# Side-chain replacements in a minibinder against a DUF3179 protein

The target is a DUF3179 domain-containing protein from Bacteroidota, and the sequence used may be a single domain of it.

Target sequence: MKKLVVILLLITSLGCSKDGSENTTPETNNSIDKELTGSLNLFPLALNPEFNPVSKVNLSDGALVGIVNFGAEVRVYPYAFTVHNEIINDEFQGQKYAFTYCPITKSTLAFTRDEIFRASGFLFKDNQTPWDDKTETIWSQMLIKGIKGPKENVRFNTIPVVETTWKTVKEYFPNAKVVSGDLFSTKEVPLDGNDTSTSENAPGSNEIVYGILDDFNNIRIFKYSNFSDKVTINATIQSQKYIVYGDASKHIINAFKVDNFEDYTNIEGDFPFVLRHKSGIKYDILGRGINGTVLEKPKFAYVAVWSAWQDFYINFTFFD

Starting 64-residue binder: MTEIEKILLEFRQHIYYVIKKAEYFISQNEDGSLDEEDYKYISTLLSNVVEENVKRLEEAIKKL

Co-folded model of the target and the binder:
């Protein structure tokens, strides 16, 4: 089986570059040509999938998932159910959105939509490129914007996603709704040991890290190991204050917009509650307060492998 | 760029995407194999890429 794939790799590379210089060889040409169009027939459509209660879904404890909070409903997207289509088109109470997972860059992003999205069948810097059926624009998931077509340079309006494990969902979000039904893969996407945080200052190439983007594409990077001695980091990014929570054992990094750092204290031993406001209000990992308020999140924040961050952006600040 | 040259460029880029998906699935197994589900998925995806782009190329050649 591997022999067939290797033969196809050799055939497709024969007509490309024969320059032996590693530094001058364009890696596989991932540029989007101005005349390229997406082909929807190449990848299956996922549109308004079924949901099951947590109790009816059987996944391993380490299976990776994305959580989306709609207040009245918490939705869970196991990455296993996205690997073949990469994009799920969904809707909650009239709000249309897409959930996306790129298995190559290990990046997750959700956004509001008017159109139906599919994988275009092209990669840009080894990252998926969403394609919408109305304008036929090709988008970059990692750049959070259109890169070719009528909506070039238009930004996605993002929806916050919390990446974690199935074990965390089973233990702490038993009333969540889990995407399921007619999906194309039953194979789980586990947390890979090579994807875990290291003690080194610079992340490893395959290490998953959390990035917060400002309006100027400066990226604040958080490693899971940054939270080994403390569960929160206070960060000011473009004059906006964030409390960043991390728990490597649950594979969580999430950020909350606050007016003042001194108004909050950490809660330990009462997960999913992680912050207490000086007024007494407890907030959970999704930012939900016991009084029904919800903490605001960064506009643009997500996880991806460090090598993917480096392929798309150049200005990084670390918290180590 | 001619229509045929454009179709060939897109075909190469679709094949590259299939290759990257296969590499991902291979990386998920410690022995570097494809299991039956992954093999069927990659084979179907490759067949669709070939069929679609061959049809496009045949139509473009007929216009010459």
């Amino acid at each position: 089986m591997k022999k067939l794939v290797v033969i196809l790799l050799l055939i497709t590379s024969l007509g490309c570059s024969k320059d032996g210089s590693e530094n001058t060889t364009p890696e596989t040409n991932n540029s989007i040509d101005k005349e390229l169009t997406g082909s929807l027939n190449l990848f299956p459509l996922a549109l308004n999938p079924e949901f099951n209660p947590v109790s009816k879904v059987n996944l391993s404890d380490g299976a990776l998932v994305g959580i989306v909070n709609f207040g009245a409903e918490v939705r869970v997207y196991p990455y296993a159910f996205t690997v073949h289509n990469e994009i799920i088109n969904d809707e909650f109470q009239g709000q249309k959105y897409a959930f996306t997972y790129c298995p190559i860059t290990k990046s997750t992003l959700a956004f509001t939509r008017d159109e139906i999205f599919r994988a275009s069948g092209f990669l840009f810097k080894d990252n998926q490129t969403p394609w919408d059926d109305k304008t036929e624009t090709i988008w970059s998931q990692m750049l959070i914007k259109g890169i070719k077509g009528p909506k070039e340079n238009v930004r996605f309006n993002t929806i916050p996603v919390v990446e974690t494990t199935w074990k965390t969902v089973k233990e702490y979000f038993p009333n969540a709704k889990v995407v399921s039904g007619d999906l194309f893969s039953t194979k789980e996407v586990p947390l890979d040991g090579n994807d875990t945080s290291t003690s080194e200052n610079a992340p490893g190439s395959n290490e998953i890290v959390y990035g917060i983007l400002d309006d100027f594409n400066n990226i604040r990077i958080f490693k899971y190991s940054n939270f080994s001695d403390k569960v929160t980091i206070n960060a000011t990014i473009q004059s906006q204050k964030y409390i960043v929570y991390g728990d490597a054992s649950k594979h969580i990094i999430n950020a909350f917009k606050v007016d003042n750092f001194e108004d909050y204290t950490n809660i330990e031993g009462d997960f999913p509650f992680v912050l207490r406001h000086k007024s007494g209000i407890k907030y959970d990992i999704l930012g939900r307060g016991i009084n029904g308020t919800v903490l605001e999140k960064p506009k643009f924040a997500y996880v991806a492998v460090w090598s993917a961050w480096q392929d798309f952006y150049i200005n990084f600040t670390f918290f180590d | 760029m001619t229509e045929i040259e454009k179709i060939l460029l897109e075909f190469r880029q679709h094949i590259y995407y299939v290759i990257k998906k296969a590499e991902y699935f291979i990386s998920q197994n410690e022995d570097g194999s494809l299991d039956e589900e992954d093999y069927k998925y990659i084979s179907t995806l490759l067949s669709n890429v070939v069929e679609e782009n061959v049809k496009r190329l045949e139509e473009a050649i007929k216009k010459l």

The site consists largely of target loops, including those bearing Leu36, Leu42, Phe122 and Lys187, with a short helical stretch at Val83 and His84. Two binder helices lie against it. All structures and binding effects described here are model predictions, and experiments might show otherwise.

Each round modifies the template, meaning the best design so far.

## Round 1: H14N and Y24W

In the binder's first helix, His14 rests against the target's Leu42, Gly121 and Phe122, while Tyr24 touches Pro103. The pair of replacements is likely an improvement, and both enter the template.

Asn14 keeps Leu42 and hydrogen-bonds to the Gly121 backbone. Trp24 spreads across Val83, Pro103 and Val189 and bonds to the Pro103 backbone. Either the backbone bonds or the larger ring could account for the gain.

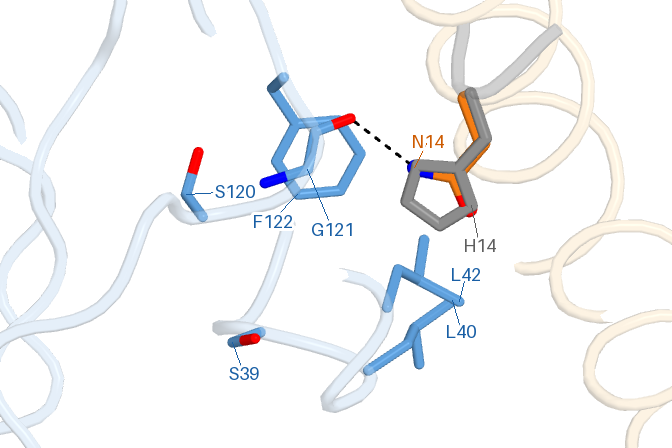
H14N near the target's Leu42, Gly121 and Phe122, with the old side chain gray, the new one orange and target residues blue. Each close-up shows one of several predicted models, with close polar atoms joined by dashes; only those that persist from model to model count as bonds in the text.

## Round 2: E23D

Binder Glu23, in the first helix, has no lasting target contact. The predicted interaction between the target and the E23D variant is essentially unaffected, so the template stands.

Asp23 also lacks a partner, which probably makes the shorter side chain immaterial.

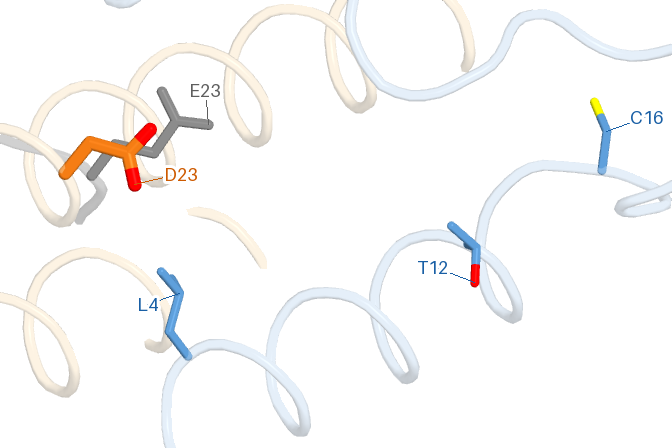
E23D with the target's Leu4, Thr12 and Cys16.

## Round 3: E10L and L45Y

Binder Glu10 lies against the target's Leu36 and Phe122 and bonds to the Thr37 backbone. Leu45, in the second helix, contacts the target's Leu42 and Phe43. Computed binding for this variant is on a par with the template, and neither replacement is kept.

The binder shifts, Leu10 retains only Phe122, and Tyr45 keeps both partners. The contacts do not explain why losing the Thr37 bond brings no net cost.

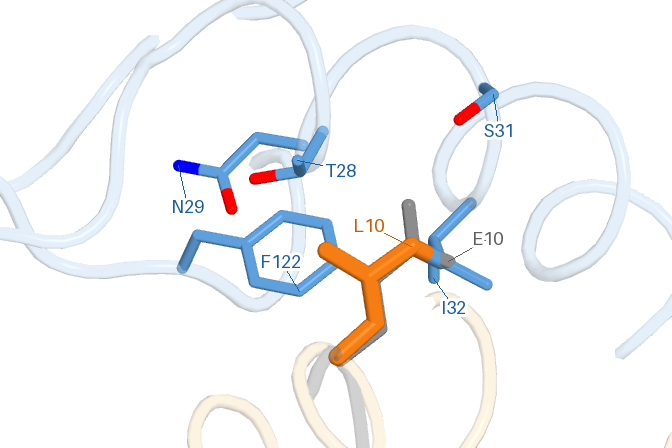
E10L near the target's Thr28 and Phe122, with the old binder overlaid on the new pose.

## Round 4: Y41R

Binder Tyr41, in the second helix, leans on the target's His84 and bonds to its backbone. Once Y41R is introduced, the modelled interaction weakens, and tyrosine stays.

Arg41 still touches His84 but bonds to its side chain instead. A neutral ring that reaches the backbone appears to suit this spot better than a flexible cation.

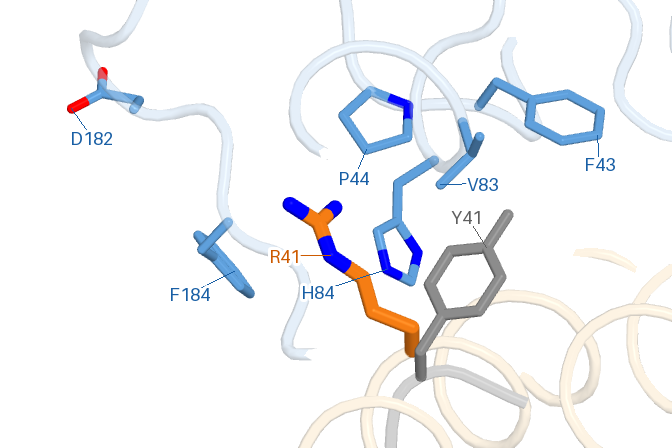
Y41R with the target's Phe43, Val83, His84 and Phe184.

## Round 5: L34M and E52L

Neither Leu34, in the binder's loop, nor Glu52, in its second helix, touches the target consistently. The two replacements leave predicted affinity about where it was and are set aside.

Met34 finds no partner, while Leu52 meets the target's Leu40. That hydrophobic contact may be too peripheral to matter.

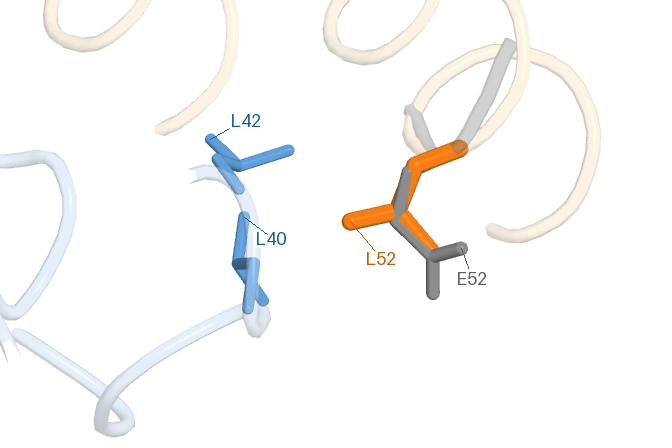
E52L beside the target's Leu40 and Leu42, with the old binder overlaid on the new pose.

## Round 6: K6L

Early in the first helix, binder Lys6 contacts the target's Glu35 and Leu36 and bonds to the Glu35 backbone. K6L is predicted to be an improvement and joins the template.

Leu6 keeps both neighbours without the bond. The pose shifts, and binder Glu10 gains a bond to the target's Thr37 side chain. Lysine formed no salt bridge here, so a nonpolar group beside Leu36 may be the better fit.

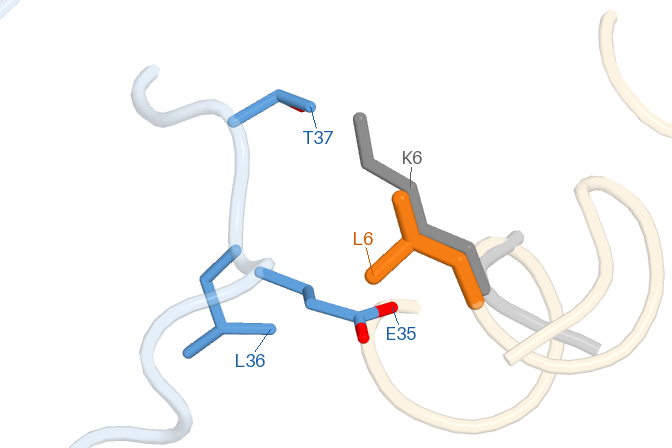
K6L against the target's Glu35, Leu36 and Thr37.

## Round 7: E10K and F25L

Binder Glu10 now bonds to both the backbone and side chain of the target's Thr37, besides touching Leu36 and Phe122. Binder Phe25 lies on Val83 and Lys187. The computed interaction with this variant suffers severely, and both replacements are dropped.

Lys10 touches Leu36, Leu40 and Phe122 but loses both bonds, and Leu25 disengages. The binder moves, and its Tyr41 loses the His84 backbone bond. Charge reversal, loss of the ring, or both may be responsible.

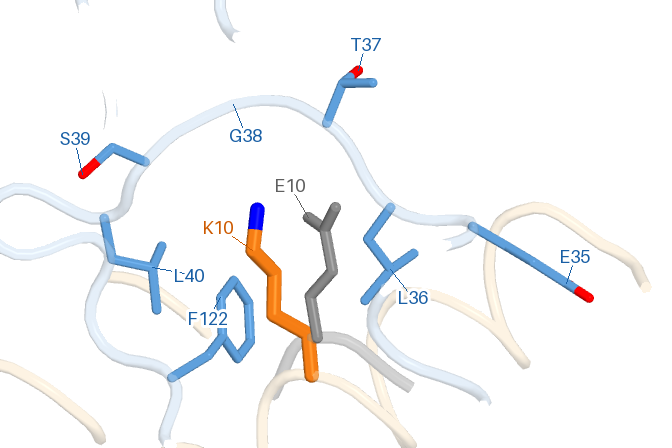
E10K near the target's Leu36, Thr37, Leu40 and Phe122.

## Round 8: I26N and E52Q

Binder Ile26, in the first helix, has no regular target partner, and Glu52 only grazes the target's Leu40. Modelled binding matches that of the template, which is retained.

Asn26 remains unengaged. Gln52 lies against Leu40 and bonds to its backbone, but an exposed bond may merely replace one to water.

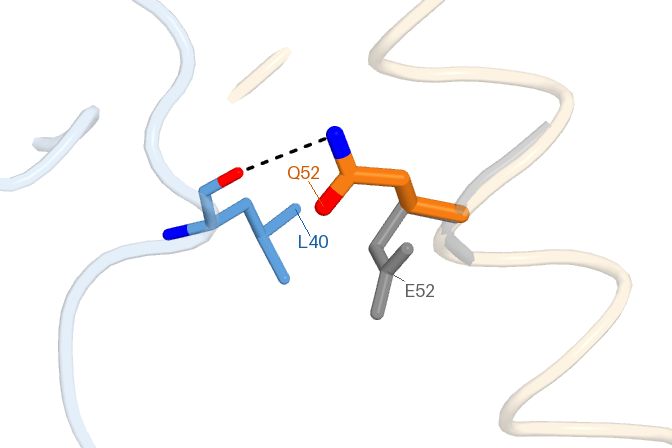
E52Q beside the target's Leu40, with the old binder overlaid on the new pose.

## Round 9: L9M and E52P

Binder Leu9 contacts the target's Asp33 and Leu36, while Glu52 brushes Leu40. Once L9M and E52P are introduced, the predicted interaction persists largely unaltered, and neither is adopted.

In a shifted pose, Met9 keeps only Asp33 and Pro52 touches Leu40. Binder Asn48 gains a bond to the target's Leu42 backbone as Trp24 loses its bond to Pro103, so gains and losses may cancel.

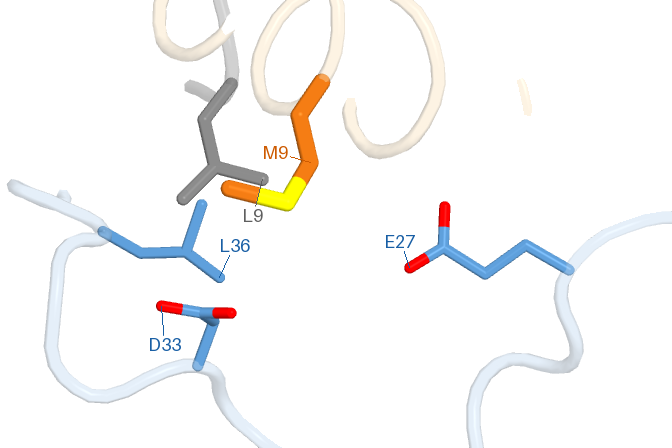
L9M with the target's Glu27, Asp33 and Leu36.

## Round 10: Q13L

Binder Gln13, in the first helix, rests on the target's Phe122 without a hydrogen bond. Q13L boosts predicted affinity and is carried forward.

Leu13 keeps Phe122 and adds Thr28 and Leu36. Exchanging an unpaired amide for a hydrocarbon side chain probably buries this hydrophobic patch more favorably.

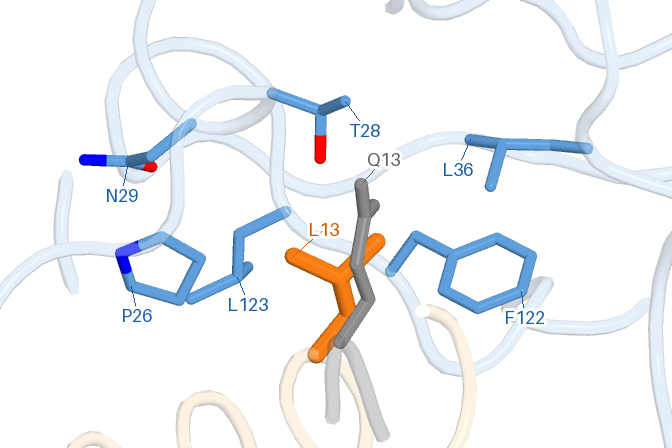
Q13L among the target's Thr28, Leu36, Phe122 and Leu123.

## Round 11: L9N and W24F

Binder Leu9 now only skims the target's Asp33 and Leu36. Trp24 covers Val83, Pro103, Lys187 and Val189 and bonds to the Pro103 backbone. The pair is likely a setback, so the template is unchanged.

Asn9 makes only marginal contact. Phe24 keeps just Val83 and Pro103 and has no ring NH to donate. The smaller ring is the more plausible cause, although L9N may contribute.

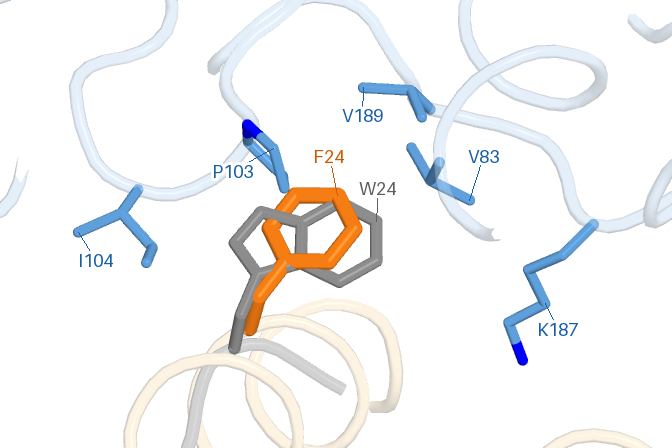
W24F with the target's Val83, Pro103, Lys187 and Val189.

## Round 12: D35E

Asp35, in the binder's loop, forms a salt bridge with the target's Lys187. The modelled interaction is about the same with D35E, which is not kept.

Glu35 on the binder preserves the bridge, suggesting that the flexible lysine accommodates either length.

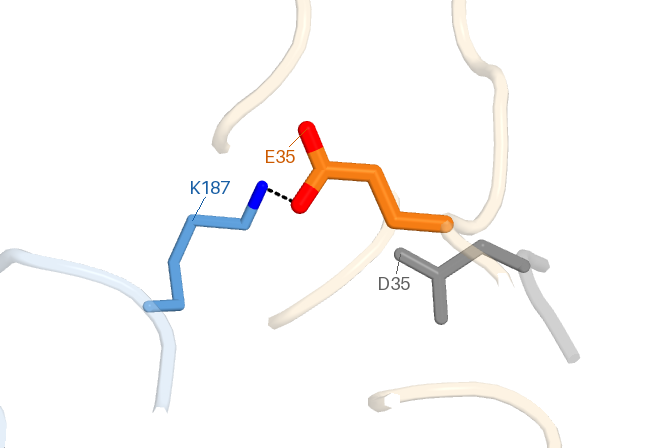
D35E beside the target's Lys187.

## Round 13: Y39D

Binder Tyr39, in the second helix, touches the target's Lys3. Computed binding for Y39D shows parity with the template, and tyrosine remains.

Asp39 has no stable contact, while binder Ile15 and Leu46 pick up the target's Leu8 and Leu4. The Lys3 contact seems dispensable or easily offset.

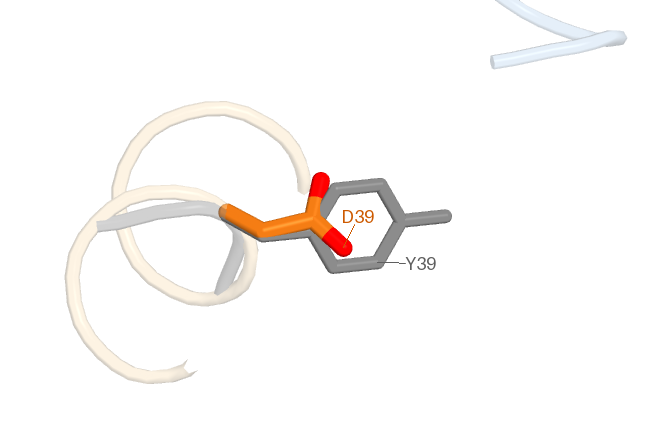
Y39D with the old binder overlaid on the new pose and no target residue near enough to draw.

## Round 14: N14H and Y17F

Binder Asn14 touches the target's Leu42 and bonds to the Gly121 backbone. Tyr17 lies among Phe43, Glu86 and Gly121 to Leu123, bonding to Glu86. With both replacements, the predicted interaction weakens, and both are discarded.

His14 touches more residues but lacks the Gly121 bond. Phe17, without a hydroxyl, loses the Glu86 bond along with the Phe122 contact, and binder Trp24 loses its Pro103 bond. These polar links probably matter more than the added packing, though the two replacements cannot be separated.

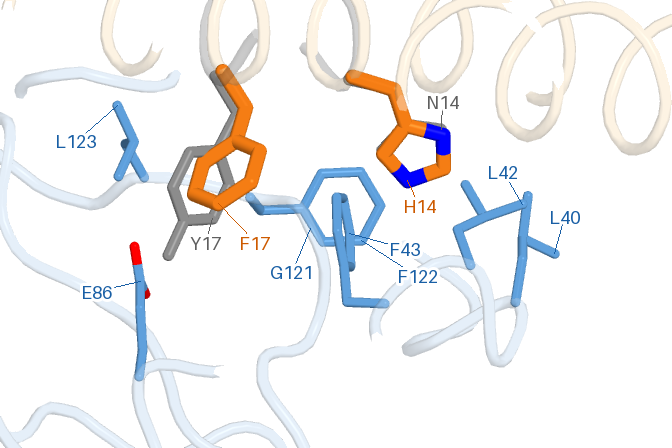
Y17F and N14H with the target's Leu42, Phe43, Glu86, Gly121 and Phe122.

## Round 15: E30D

Glu30, in the binder's loop, makes no sustained target contact. E30D spares predicted affinity without raising it, and the template stands.

Asp30 is likewise unengaged. Binder Glu37 loses its bond to the target's Thr186, apparently at little cost.

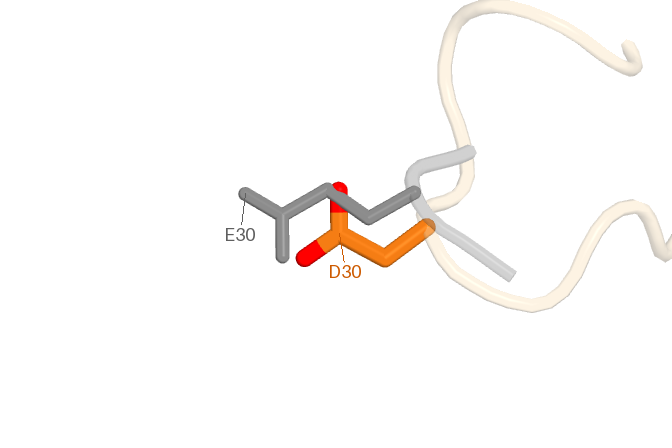
E30D, with no target residue near enough to draw.

## The resulting design

The best design is the round 10 template, carrying K6L, Q13L, H14N and Y24W. Its predicted binding is far better than that of the starting binder, and its interface is modelled with confidence.

Final sequence: MTEIELILLEFRLNIYYVIKKAEWFISQNEDGSLDEEDYKYISTLLSNVVEENVKRLEEAIKKL

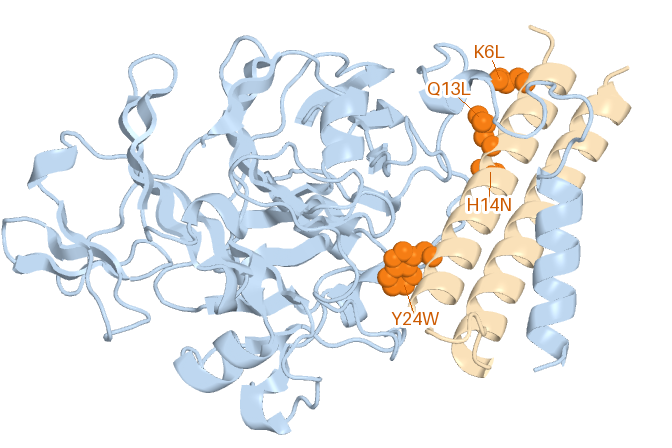
The final complex, with the target pale blue, the binder pale orange and side chains that differ from the start as orange spheres.

## What the predictions favor

The binder's first helix carries most of the interface. The clearest preferences, each tested alone, are for leucine at binder positions 6 and 13, against the target's Leu36 and, for position 13, Phe122. In the second helix, Tyr41 is favored over arginine beside the target's His84.

Paired replacements give less certain support for a small amide at binder position 14 that reaches the Gly121 backbone, tyrosine at 17 to bond with Glu86, and tryptophan at 24 spanning Val83 to Val189. Either acidic residue serves at position 35, opposite the target's Lys187. The replacements tried at binder positions 23, 26, 30, 34, 39 and 52 make little predicted difference.

The predictions argue most strongly against combining lysine at position 10 with loss of the ring at 25. They also discourage shrinking Trp24 alongside L9N, and giving up the hydrogen bonds of Asn14 and Tyr17 together.